# Tuning a helical minibinder against a sea anemone TPRKB-like protein

The starting design was a 71-residue helical minibinder that laid its first two helices across EKC/KEOPS complex subunit TPRKB-like isoform X1, from Actiniaria. All structures and binding outcomes here came from a prediction model, and none was measured in an assay.

Target sequence: MAEQEEISVYQLENSTEHCVALSLFVDITNSPEIRKLVMEGRIEATFLKPSMIADPFQVVLAAHKALHLSKLQKTKTKTLHSEIIFNLSPTNNITDSFKKFGLSENDTTLLLAVITTGDGVEKMRAISQHVKGRQVPISNLKTLADQQAIKKVYKIQDCELKVSSLTESVICRMATKDVL

Starting binder: MSSVLERLVERAKRRAKRIKESKDKKDYGRLKKEAKAELIFIYQLLEGERDRVADKLEELEEIIKEIGKRN

Folding the sequences together gives this model.
């Protein structure tokens, strides 16, 4: 079914009305144009580097945390979509978080995330019209993720990986950033 | 258990168990500290959800009490 191969939708239990839609693109030719639209506030979505995402759950958790903090009026960034980027990061440096996880001008791949109260598929399709590239199944993240870059950014040692999967260690770093 | 919080709990529990049972004790102290911190974070999120449910239960209890008075 097309929605299972191209658009993944996750319900968020901390809001009866919100979902997160994810879509993965390759061979993108217009990343500078996309970045401009986002910076101008014309697109309400999160534009991520697939190389930094090993498991879609990273994004779903980051969105869950963003809604949680928004309800408490404790977000650190201006929008839910920018908050997702910040929550993916293992540090509290907002600028560094956007640099390491957000789409750059030279990127040719994109993981698009939309947090919305409406129909996640319809919203994703509308936003995807701005992306000049090829939409592929979310399962392709496994081949696009750069494990060495992820290890470096999250400071994950090879010895840790004897007892933890890469994604488990990433989730741990995301979870502990406000506690440690 | 299919929710975000349930998945988070299950992932964290499995990781903590593997750390405790590991024969390789290199970095054991650091990994144990981080696993504990992760579980504390999860507990805080779960506690927040419990408080929201508790508020709604109190609301329902008041309604039930008022219906009983109009018997």

Binder helix 1 began against the target's F57, L61 and H64, then ran toward target V163 and E168. Helix 2 came back past target E160 and C172 to A175, V179 and H68. Every mutation below was in the binder, and each mutant was made from, and compared with, the incumbent, meaning the best design so far.

## Helix 1 and the neighboring face of helix 2

The first mutant was S3→E + L5→D + E34→L. Binder S3 rested against target E13, while L5 hydrogen-bonded to E13 through the backbone and touched target H64. Binder E34 formed a salt bridge with target R173 but lay near the like-charged E160. Computed binding went down, and the model could not place the mutant reliably. Adding acids beside target E13 may have caused repulsion, though the lost salt bridge was also a candidate.

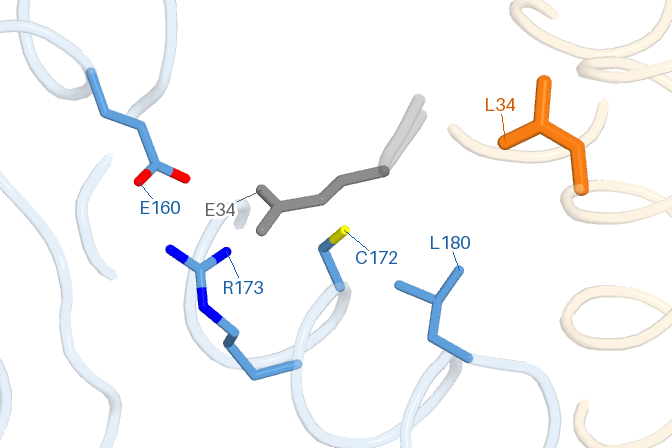
E34→L near target E160, C172 and R173, with the mutant laid onto the earlier pose, the old side chain gray, the new one orange and target residues blue. Here and below, any dashes link polar atoms that lie close in one sampled model; some don't hold up in repeat predictions, and the text doesn't count them.

Next came V4→A + R15→N + R18→Y. Binder V4 lay against target F57 and H64, with a backbone hydrogen bond to E13. Binder R15 paired with target E160 and hydrogen-bonded to S164, while R18 reached target E168 and the backbone of V163. The combination was predicted to be harmful, and no dependable pose emerged. It removed both nonpolar bulk and positive charge, so the cost could not be assigned to either.

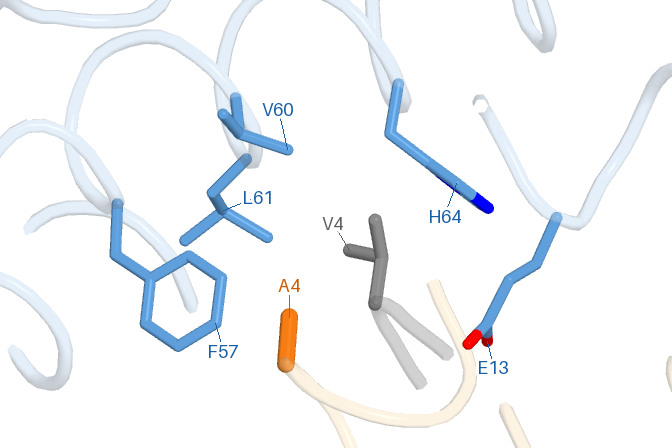
V4→A beside target F57, V60, L61 and H64.

L5→A on its own trimmed the leucine that met target E13 and H64. The modelled interaction got stronger. The alanine kept no steady contact with the target, but binder F41 now reached target L61. Perhaps the smaller, helix-friendly residue let the binder settle more closely. This mutant became the incumbent.

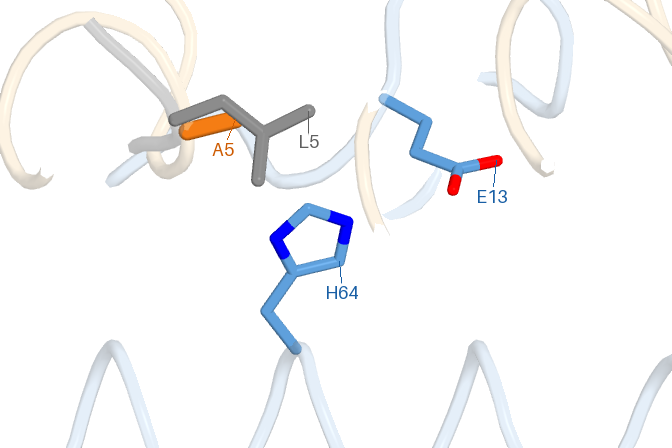
L5→A next to target E13 and H64.

A5→K + R30→E + E38→L changed that alanine, the arginine paired with target E160 near R173, and a glutamate lying against target C172. This mutant was far less likely to bind, by the model, which found no trustworthy placement. Reversing the charge opposite target E160 was a plausible cause, but was never tested alone.

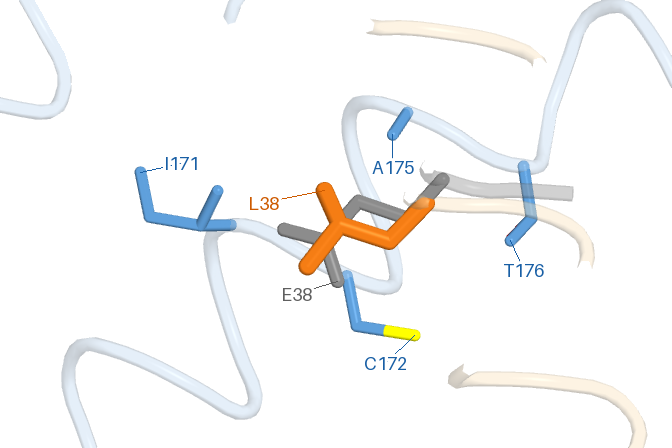
E38→L facing target I171, C172, A175 and T176.

R18→H replaced the arginine that bridged to target E168 and hydrogen-bonded to the V163 backbone. Computed binding fell sharply, leaving the pose uncertain. Histidine is shorter and mostly uncharged, and this incumbent may have depended on the arginine's contacts.

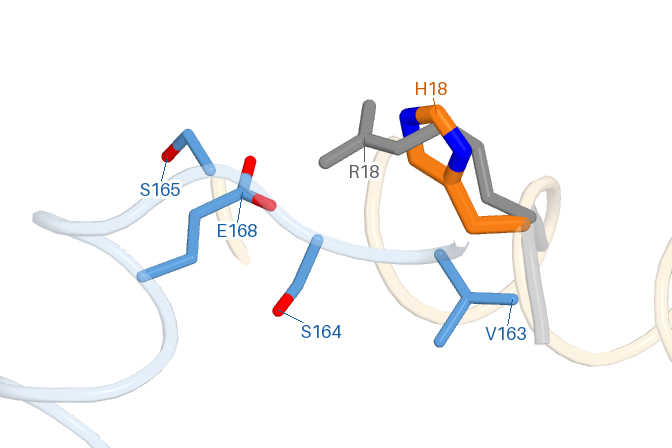
R18→H near target V163, S164 and E168.

## Helix 2 and the loop leading into it

E38→Y swapped the glutamate against target C172 for an aromatic residue. It was predicted to boost binding greatly. The tyrosine covered both C172 and A175 of the target, a mostly nonpolar patch that probably suited a broad ring better than a carboxylate. The surrounding charges rearranged too: binder R11 took over the salt bridge to target E168 from R18, and binder R52 lost its bridge to target E13. Y38 was carried forward.

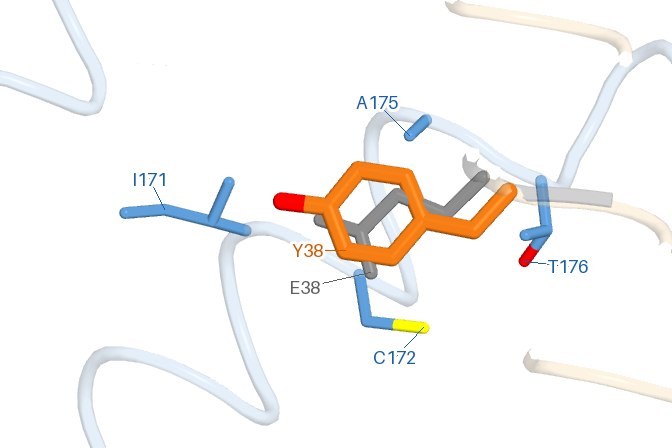
E38→Y over target I171, C172, A175 and T176.

In Q44→D, the original glutamine had a backbone hydrogen bond to target H68. The swap was predicted to be harmless, but no gain. Aspartate kept the bond, as one would expect of a contact that needs no particular side chain. The incumbent stayed.

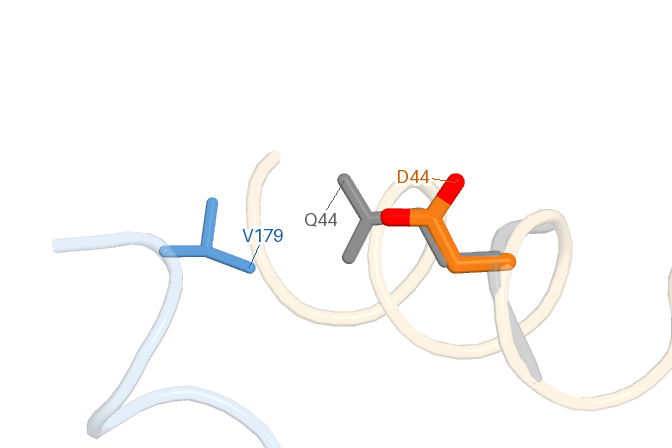
Q44→D with target V179.

D24→W + K26→D + L31→K altered the start of helix 2 and the loop before it. Binder D24 formed a salt bridge with target K162, K26 had no lasting contact, and L31 grazed target E160 and V163. The modelled interaction got weaker. The tryptophan leaned on target V163, but neither D26 nor K31 engaged the target, and binder D27 left target C159. The new nonpolar contact apparently did not repay what was lost.

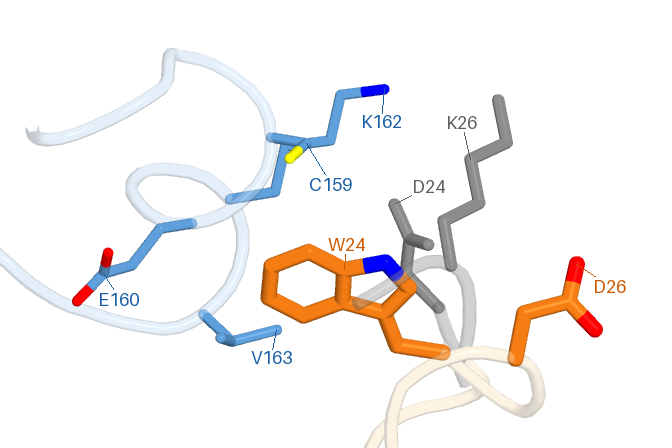
D24→W + K26→D near target C159, E160, K162 and V163.

Y38→D + L45→M + L46→H replaced the ring on target C172 and A175, the leucine against target H64, K65 and H68, and a leucine that brushed H64. The set was predicted to diminish binding severely. Binder D38 only skimmed the patch, M45 retained just target H64, and H46 lightly met target H68. Returning an acid to position 38 probably contributed, although the thinner packing at position 45 may also have mattered.

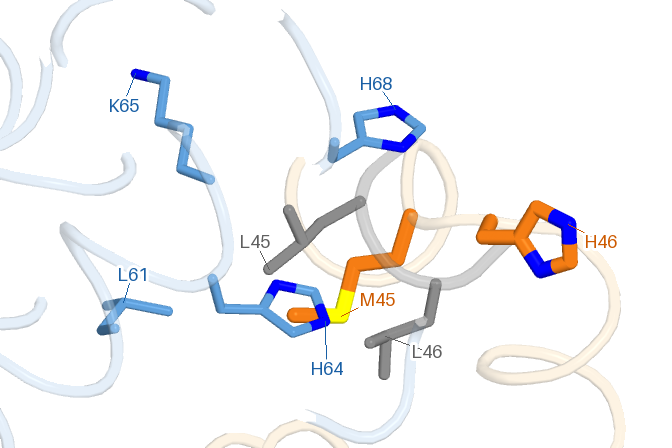
L45→M + L46→H beside target L61, H64, K65 and H68.

## Contacts across both helices

L8→A + E34→Q + F41→L involved both sides of the binder. L8 lay against target F57 and L61, E34 touched target C172 and paired with R173, and F41 spanned target L61, K65 and A175. Computed binding went down a long way. A8 kept only target F57, L41 only A175, and Q34 only C172. Both shortened side chains had let go of target L61, suggesting an underfilled hydrophobic core, though no mutation was isolated.

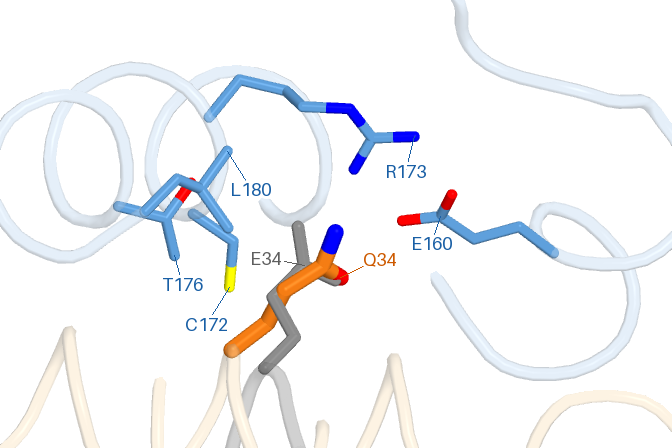
E34→Q among target E160, C172, R173 and T176.

R18→E reversed the charge of an arginine that now lay along target V163 and S164, still bonded to the V163 backbone. Computed binding hardly moved, and the incumbent was kept. The glutamate hydrogen-bonded to target S164, and binder R15 found target S169. The contrast with R18→H may reflect the background: with Y38 in place and R11 holding target E168, position 18 seemed to matter less.

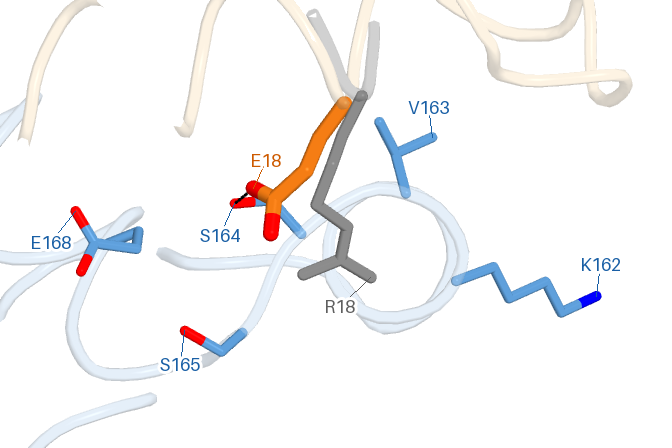
R18→E near target K162, V163, S164 and E168.

S3→P + L8→I + Y38→R changed a serine that just reached target N14, the leucine on target F57 and L61, and the tyrosine on target C172 and A175. This was predicted to be very harmful, and the model gave no convincing arrangement. A charge on the nonpolar patch, a β-branched residue at position 8 or a stiffened N-terminus could each have been responsible.

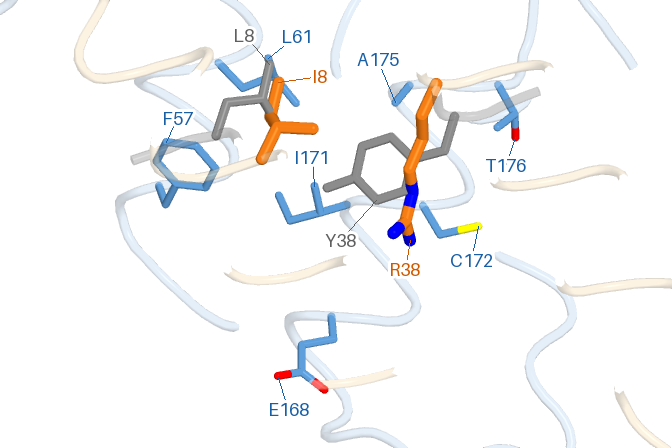
Y38→R + L8→I with target F57, L61, C172 and A175.

## The binder's N-terminus and the region around target N14

S3→K changed only the serine at the fringe of target N14. The mutant was less likely to bind, by the model. Lysine made no persistent contact, and binder E49 lost its hydrogen bond to target H64. The contacts explained little, but serine often caps the start of a helix, and losing such a role would fit all the substitutions tried here.

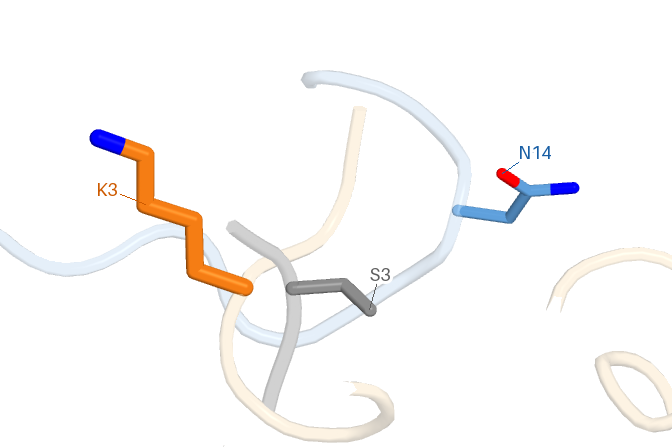
S3→K near target N14.

In M1→V + E34→Q + R52→E, the methionine had no steady target contact. Binder E34 sat between target R173 and the like-charged E160, and R52, on helix 3, hydrogen-bonded to target N14. Together the mutations were predicted to be helpful. V1 stayed clear of the target and E52 only brushed N14, but Q34 now hydrogen-bonded to target E160 while still touching C172. Binder I19 and L31 also gained contacts with target V163 and C159, respectively.

Turning a repulsion into a hydrogen bond was an appealing explanation, but it remained an inference, since Q34 was never tried alone and had also appeared in a much poorer mutant. All three mutations entered the incumbent.

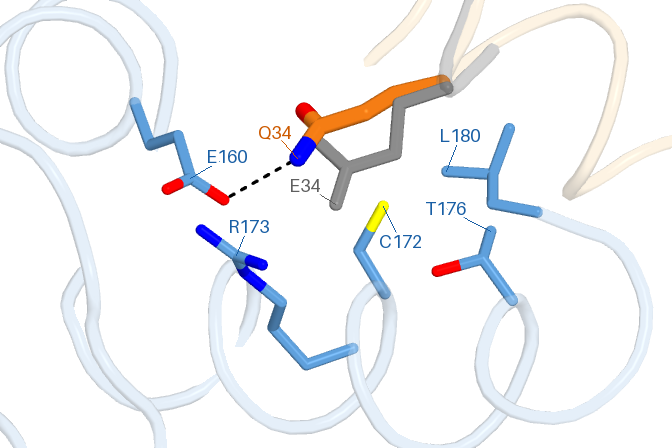
E34→Q beside target E160, C172 and R173.

E49→H replaced a loop glutamate that hydrogen-bonded to target H64 while lying close to the acidic target E13. It was predicted to diminish binding. The histidine rested on target N14 instead, binder V4 lost target V60, and Q34 lost its bond to target E160. The link to H64 may have been worth more than relief from the nearby negative charge. E49 stayed.

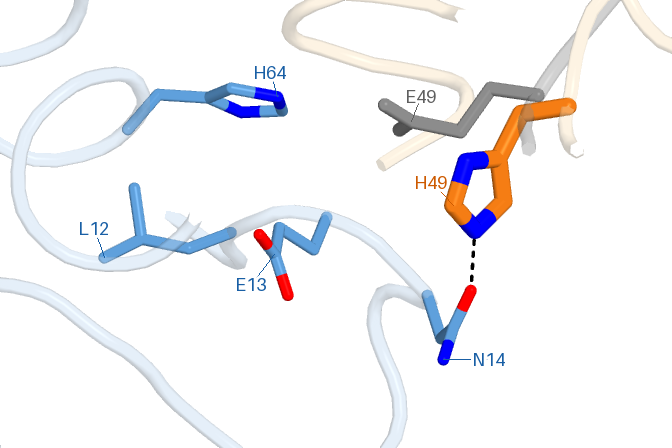
E49→H among target L12, E13, N14 and H64.

R7→M exchanged the arginine lying against target F57. The modelled interaction was essentially unchanged. Methionine made the same contact, which suggested that the arginine's hydrocarbon stem counted for more than its charge. The incumbent was retained.

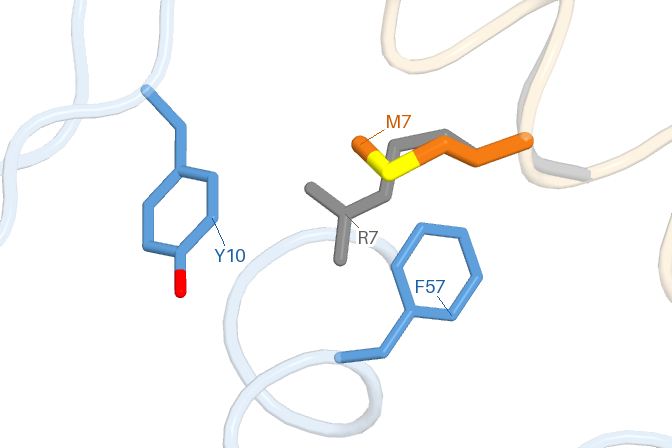
R7→M beside target Y10 and F57.

## The resulting complex

The best design overall carried M1→V + L5→A + E34→Q + E38→Y + R52→E. Its predicted binding was far better than that of the start, and the model was confident in its interface.

Final binder: VSSVAERLVERAKRRAKRIKESKDKKDYGRLKKQAKAYLIFIYQLLEGERDEVADKLEELEEIIKEIGKRN

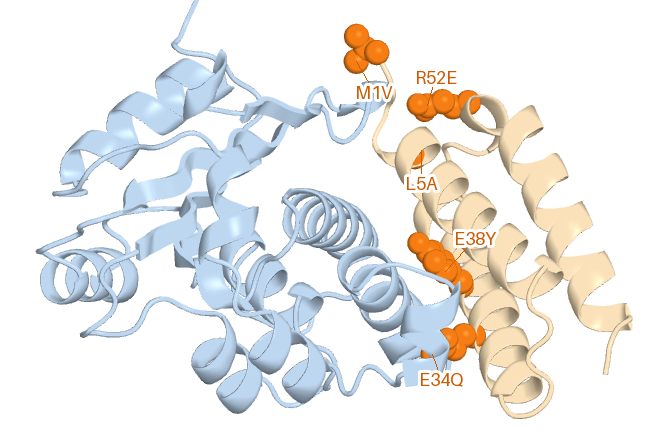
The whole final complex, with the target pale blue, the binder pale orange and side chains that differ from the start shown as orange spheres.

## What the predictions favor at this site

The predictions favored well-filled nonpolar contacts, most clearly a tyrosine at binder position 38 over target C172 and A175. Binder V4, L8, F41 and L45 covered the target surface from F57 to H68, while A37 and I40 lay against target V179. Position 5 did better with alanine than leucine, and position 7 accepted either arginine or methionine against target F57.

Around that core, the preferred design used binder R11 to bridge target D55 and E168, R15 to bond with target S164, a neutral Q34 facing target E160, and E49 to hold target H64. Positions 18 and 44 tolerated an acid once Y38 was present.

By the model, the single changes to avoid were lysine at binder position 3, histidine at 49 and, at least before Y38 arrived, histidine at 18. Combined mutants also argued, less directly, against a charge at position 38 and against shrinking the side chains at 4, 8 and 41.